Engineer: The target is a Tepidibacillus dehydrogenase, or possibly one domain of it: MLSIGEITAREHIYQFLTSMLLKEPTPELIQGLVDTLPYLKEIFAEEVSFDEWDQIIQNYQNGVKTIEELQQDFYDLFFVPTSGRYSPAVESIVIYNKMWGEIEVELANRYEAAQFVPENLDIYTPFKQLGMSDLFGYQLGYMAHLCGMETYSSMDVRGKIQEEELGMLEQHLIPFIAKYRESFDLDAQGTIYRVLIELIQQFIEMDRELILNSGVISYA

The starting design is a 94-residue minibinder: MNTVDIEAVATSPDGEERTRTYTTTEDDDSDDALNLTIAQYFLYAVRQFLYLDPDWLDDGDRVDVELTATMTNEDGDESTETESRTKKGIADDN

In silico complex, binder last:
Amino acid sequence: MLSIGEITAREHIYQFLTSMLLKEPTPELIQGLVDTLPYLKEIFAEEVSFDEWDQIIQNYQNGVKTIEELQQDFYDLFFVPTSGRYSPAVESIVIYNKMWGEIEVELANRYEAAQFVPENLDIYTPFKQLGMSDLFGYQLGYMAHLCGMETYSSMDVRGKIQEEELGMLEQHLIPFIAKYRESFDLDAQGTIYRVLIELIQQFIEMDRELILNSGVISYA
Amino acid sequence: MNTVDIEAVATSPDGEERTRTYTTTEDDDSDDALNLTIAQYFLYAVRQFLYLDPDWLDDGDRVDVELTATMTNEDGDESTETESRTKKGIADDN
């Protein structure tokens, strides 16, 4: 059974990952990364190399790399098809090579049932205008929302929420990121997003194991 | 190497139109590759019409965005796919 402290830590990590993926880089966002980095290194030191992040942060702090250059990486990866490294993080595009599939509807229905409203997230406006429920960052935000619901729910309700979290991990998040990384690691080379996506993969795999080992889900 | 020409048209509730065109290349001449190209440029077009150039829209306007992609192979044969969606114009967010 997960403690409230474990649930809250999961919620905060999902919120951090959502922000890093869906917000345009600002000095404040980068300071948030710097402030969080010691904690992430403590948890993921054996799974993730943070050397690339350390170098990018140092280059930014020393003026070798500007905030505008960090912002351009964000646009080039997620919005600009002619950038040469365009890699939109949309499940229907990555998994099914199209938009507007059954996955978008399924996820919209999940969000509505749990009262998750992606449009209320404080994120880069074009993602809200696009409004695709299967945006990977929305799925991470949904996981944070579910973790938040656990903190004020009875034990029986927590079990049902964790079934939903596990379903999201197994049916959507983990299959997506495994496929996405096949080309993304090269496309994102030299950007904050290469380490970010590696970190996300390690965290969601850890989270799946944490939920399974809590004994909430019965396989019989 | 195949050429893909994309026309993106956004139409406001008042019937005003904005048009952008793009050209790219694609090695795969399948319908699946053409549909993927439309999906990729749809994200780009939404940003261009609704975020970077919003002055033609009122806040909360529902905008029809239509992308038409025409692939021309090396023999000059053409294939065309079209997708259309209605999106909400959020002129100023925060």

How does it sit?

Analyst: All structures and outcomes here are computed, not measured. The binder's first helix lies across target helices and loops, with L36 against the target's N97, F42 against its M99 and W100, and R47 and Y51 around its Y124 and P126. The binder's fourth strand and the following loop meet the target's W100, Q129 and L130. Each mutant is compared with the parent, the best design so far.

Engineer: Binder Y51 rests on the target's Y124, T125 and P126, while G89 grazes its Q129. Does Y51H+G89P strengthen binding?

Analyst: No, predicted binding gets much weaker, and the binder has no reliable placement. Histidine may cover that patch poorly, or proline may distort the strand.

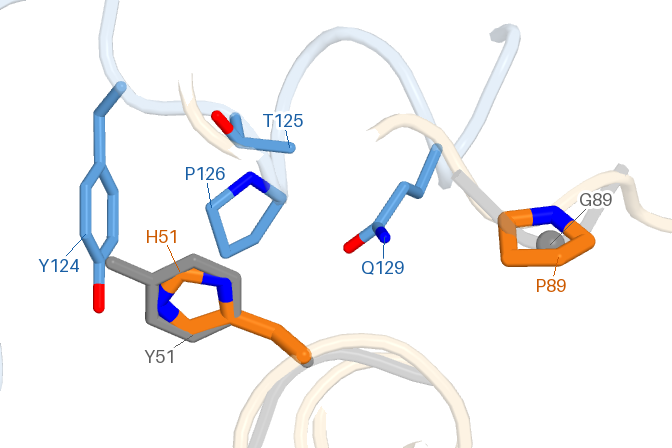
Y51H+G89P near target Y124, T125, P126 and Q129, with old side chains gray, new ones orange and target residues blue. Each close-up shows one of several predicted models, with close polar atoms joined by dashes; only those that persist from model to model count as bonds in the text.

Engineer: Binder Y41 touches the target's P81, and L43 its P88, M99 and L130. Is Y41N+L43F bad news?

Analyst: Yes, very bad news in the prediction, with no trustworthy complex. Asparagine gives up a ring against proline, and phenylalanine might crowd leucine's space.

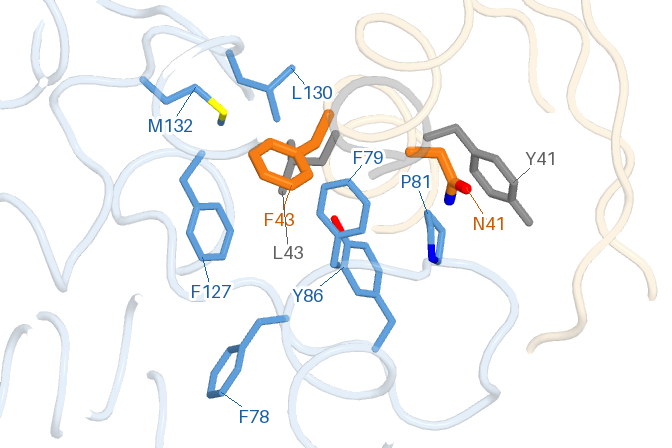
Y41N+L43F beside target F79, P81, Y86 and L130.

Engineer: Binder R85 lies against the target's W100, and G89 skims its Q129. Does R85W+G89Y retain less affinity than the parent?

Analyst: No, it is predicted to hold more, and becomes the parent. W85 meets the target's M99 as well as W100, while Y89 still only skims Q129. Binder F42 gains target L130, and L43 trades target M99 for M132. A broad ring plausibly suits this nonpolar patch, though neither swap is tested alone.

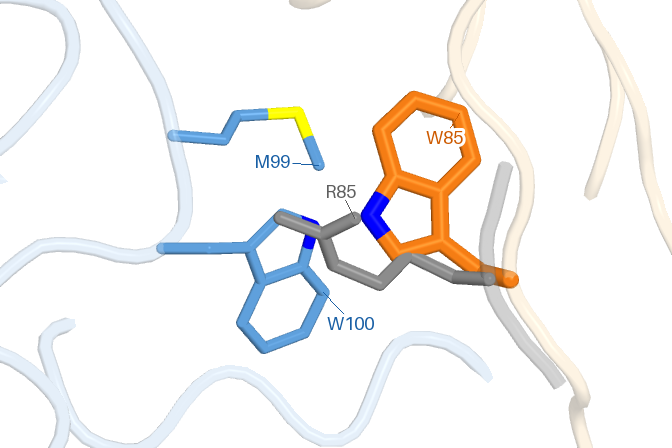
R85W beside target M99 and W100.

Engineer: Binder L36 touches the target's N97, and V46 its Q129 and L130. Would you keep L36M+V46H or drop it?

Analyst: Drop it; predicted binding suffers greatly. M36 adds target I93 and H46 hydrogen-bonds to the target's L130 backbone, while binder I90 loses target T125. These contacts don't explain so large a decline.

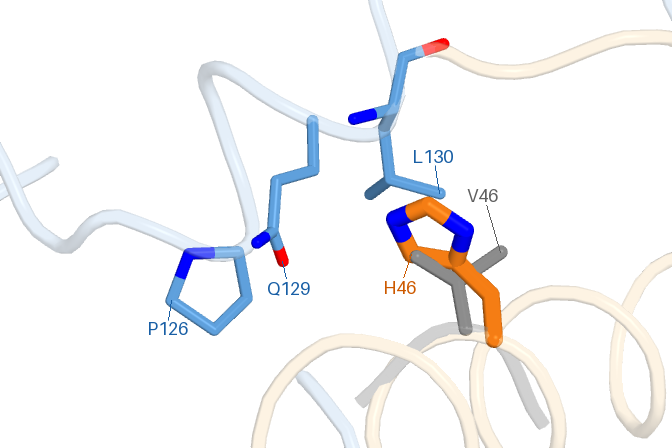
V46H beside target P126, Q129 and L130.

Engineer: Binder R47 lies on the target's Y75, F79 and P126 and hydrogen-bonds to its Y124. K87 touches target W100 and L130, bonding to the latter's backbone. Would R47F+K87M bind any differently from the parent?

Analyst: Yes, far more weakly, as modelled. Both hydrogen bonds vanish, F47 loses target Y75, and binder F42, V46 and I90 also shed contacts. Neither new side chain can donate a hydrogen bond, which may matter at one position or both.

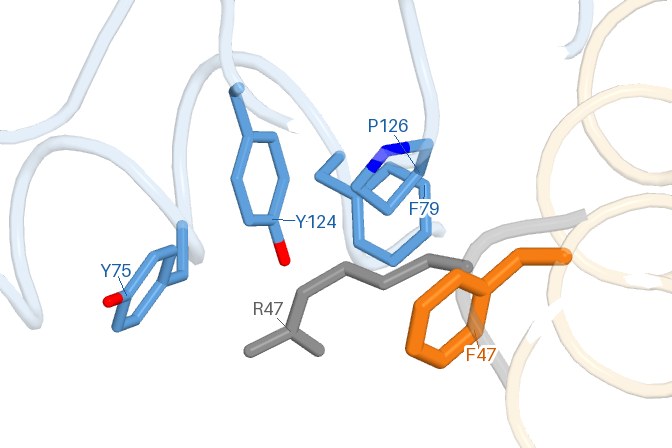
R47F among target Y75, F79, Y124 and P126.

Engineer: Binder F42 sits against the target's M99, W100 and L130, and K87 bonds to that L130's backbone. Is F42I+K87E likely to be harmful?

Analyst: Yes, it is predicted to be very harmful, leaving no dependable binding arrangement. Isoleucine lacks the flat ring, and glutamate may sit badly near a backbone carbonyl.

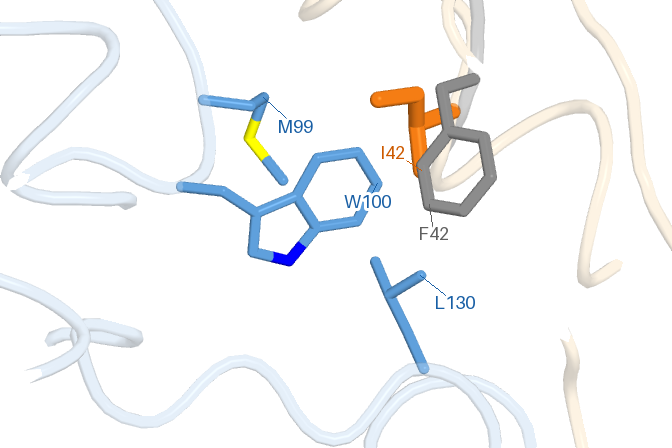
F42I beside target M99, W100 and L130.

Engineer: Binder L43 touches the target's L130 and M132. L50 rests on target Q129 and bonds to it through its own backbone. Does L43R+L50F strengthen binding?

Analyst: No, computed binding gets far weaker, and the placement is uncertain. Putting a charge among nonpolar residues is a plausible cause, though the bulkier F50 may contribute.

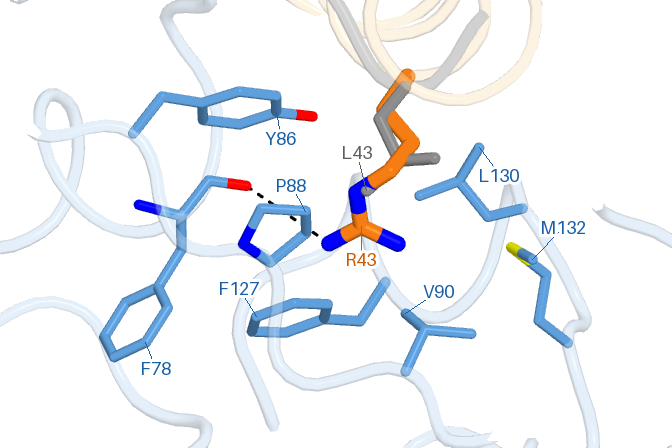
L43R among target F78, P88, F127, L130 and M132.

Engineer: Binder D32 hardly reaches the target's N97, while Y51 covers its Y124 through P126. Is D32H+Y51L bad news?

Analyst: Yes, predicted binding falls sharply, without a credible complex. Both mutants replacing Y51 fare badly, suggesting its ring matters, but each carries another swap.

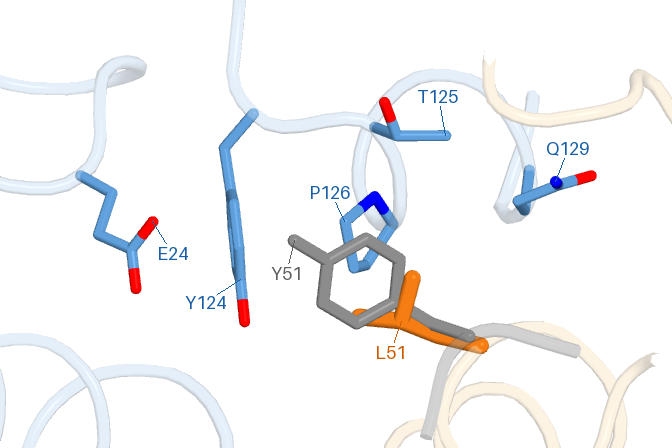
Y51L beside target Y124, T125 and P126.

Engineer: Binder L36 touches the target's N97, and Q40 lies on its Y86, with a hydrogen bond from the binder's backbone. Does L36P+Q40N retain less affinity than the parent?

Analyst: Yes, it is expected to retain much less, and no clear docking emerges. Proline probably disrupts the main binding helix, and asparagine shortens the reach at position 40.

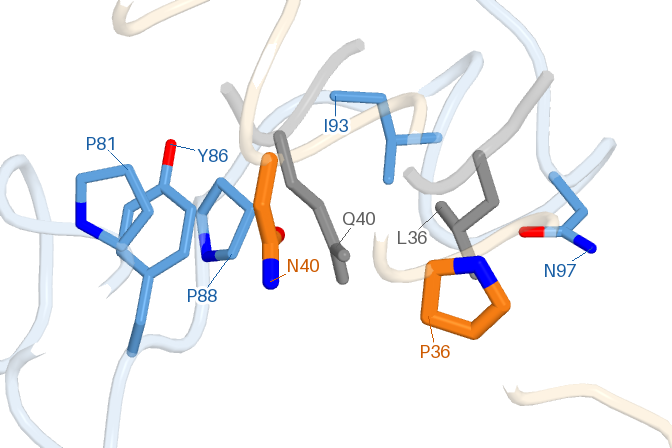
L36P+Q40N near target Y86, P88, I93 and N97.

Engineer: With binder L36 on the target's N97, and F42 on its M99, W100 and L130, would you keep L36E+F42K or drop it?

Analyst: Drop it; modelled binding suffers badly, and the contacts can't be trusted. Both swaps replace nonpolar side chains with charges, which are probably costly to bury.

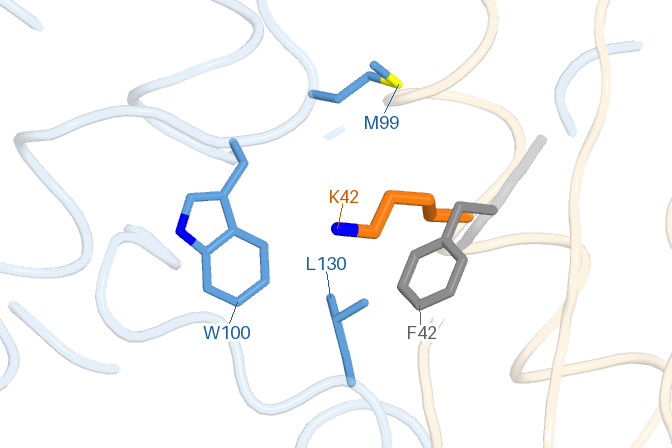
F42K beside target M99, W100 and L130.

Engineer: Binder Q40 meets the target's Y86, while K87 touches its W100 and bonds to its L130 backbone. Would Q40M+K87A bind any differently?

Analyst: Yes, more strongly in the prediction, so this becomes the parent. M40 keeps the Y86 contacts and adds target P88. A87 only brushes target Q129, but binder W85 now bonds to the L130 backbone. Binder L43 gains target F79 and F127 while losing M132, and binder F42 loses target L130. Methionine may suit the nonpolar rings, and the lysine's bond appears replaceable, though the swaps' effects can't be separated.

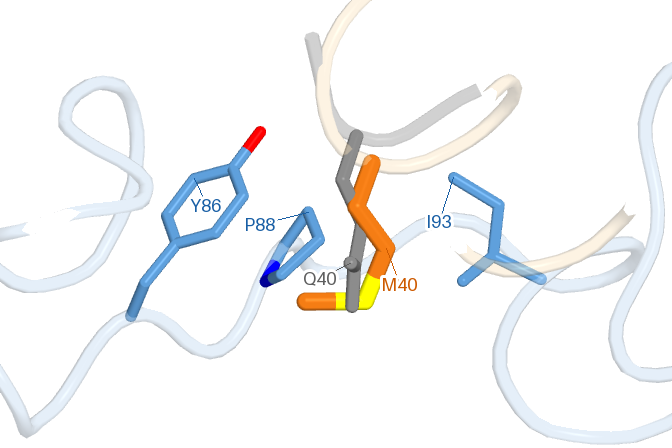
Q40M beside target Y86, P88 and I93.

Engineer: Binder R47 now touches the target's F79 and P126 and bonds to its Y124. W85 lies on target W100 and L130, with that backbone bond. Is R47W+W85H likely to be harmful?

Analyst: No, it is predicted to be beneficial, and is carried forward. W47 keeps the Y124 bond and adds target Y75 and V80. H85 keeps only W100, and the contacts of binder F42 and L43 rearrange. Tryptophan, like arginine but unlike phenylalanine, can donate a hydrogen bond, and its broad face may fit this aromatic site better. H85 could share the credit.

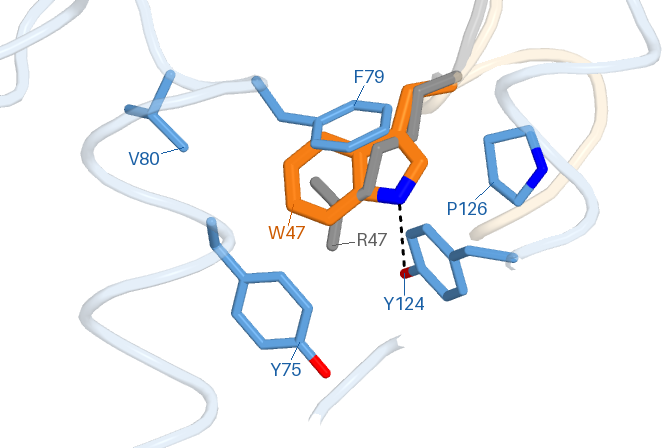
R47W among target Y75, F79, V80, Y124 and P126.

Engineer: Binder Y41 rests on the target's P81, and H85 on its W100. Does Y41D+H85R strengthen binding?

Analyst: No, predicted binding gets much weaker. D41 still touches P81 and R85 adds a bond to W100's backbone, but binder W47 loses target Y75, V80 and the Y124 bond. The helix may shift, sacrificing more than the new bond provides.

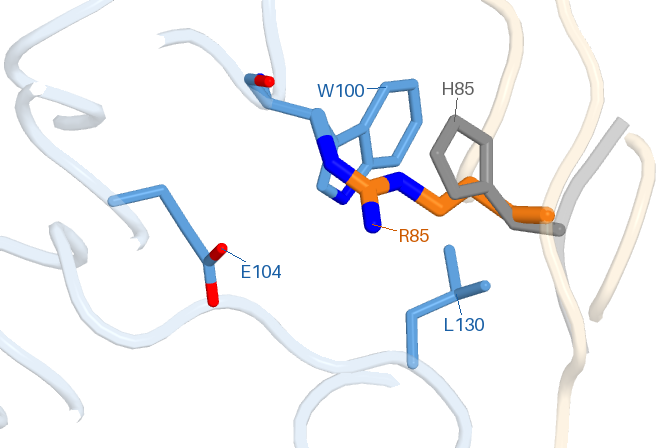
H85R near target W100, E104 and L130.

Engineer: Binder A39 sits against the target's I93 and M99, and M40 against its Y86 and P88. Is A39Y+M40Q bad news?

Analyst: Yes, very bad news for computed binding. Y39 adds target N97, K98 and W100, but Q40 loses P88, and binder W47 again loses target Y75, V80 and the Y124 bond. Tyrosine may wedge the helix out of position, although losing methionine could also hurt.

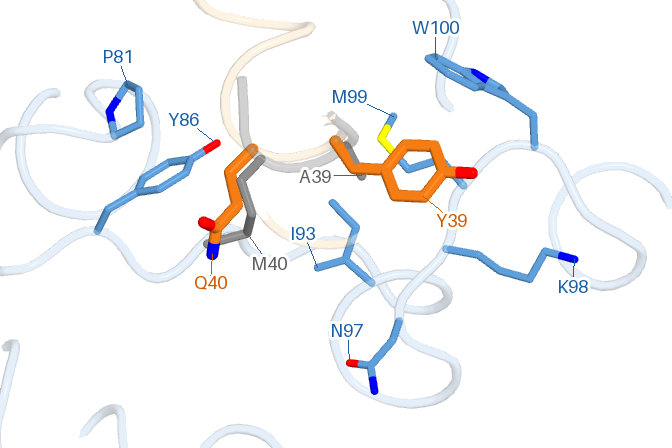
A39Y+M40Q beside target Y86, I93, N97, M99 and W100.

Engineer: Binder W47 contacts the target's Y75, F79, V80 and P126 and bonds to its Y124, while A87 grazes its Q129 and L130. Does W47F+A87P retain less affinity than the parent?

Analyst: Yes, far less is predicted. F47 touches target F79, Y124 and P126 but loses Y75, V80 and the hydrogen bond. As with R47F, a ring alone seems insufficient, though proline may also disturb the strand.

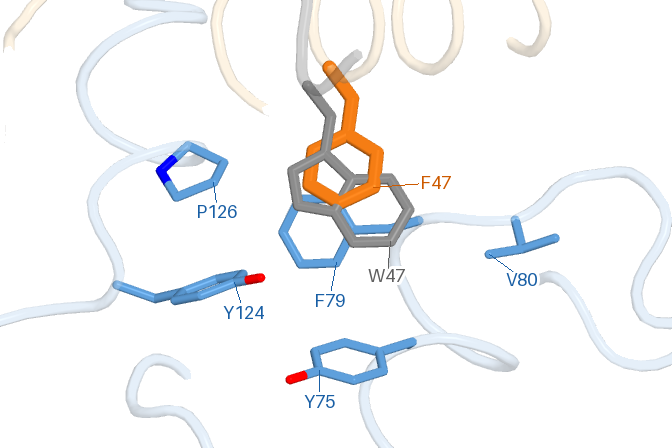
W47F among target Y75, F79, V80, Y124 and P126.

Engineer: Which design comes out best overall?

Analyst: The one carrying Q40M+R47W+R85H+K87A+G89Y, predicted to bind far better than the start, with a confidently modelled interface: MNTVDIEAVATSPDGEERTRTYTTTEDDDSDDALNLTIAMYFLYAVWQFLYLDPDWLDDGDRVDVELTATMTNEDGDESTETESHTAKYIADDN

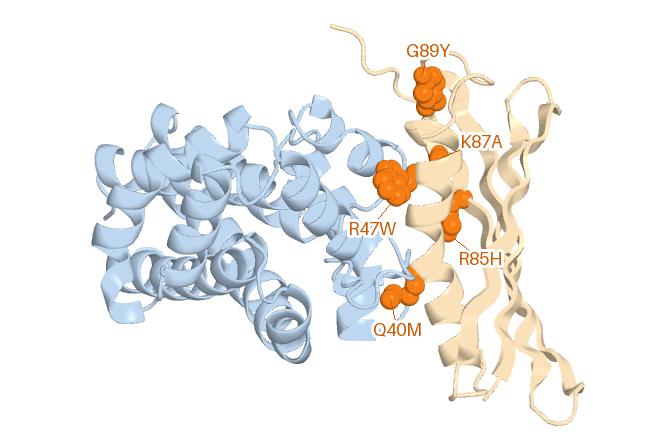
The final complex, with the target pale blue, the binder pale orange and side chains that differ from the start as orange spheres.

Engineer: What does this target want from a binder?

Analyst: The predictions favor a largely nonpolar helix face, though paired swaps make each preference an inference. Binder position 47 does best with tryptophan, offering a broad ring to the target's Y75, F79, V80 and P126 and a hydrogen bond to its Y124. Methionine suits position 40, against target Y86 and P88.

Around these, they favor keeping the binder's aromatic Y41, F42 and Y51, its aliphatic L36, L43, V46 and L50, and a small residue at 39. On the strand, histidine or tryptophan at 85 can face the target's W100, and alanine suffices at 87.

They disfavor charges at binder positions 41 to 43, proline in the helix or strand, and added contacts that come at the expense of W47's fit.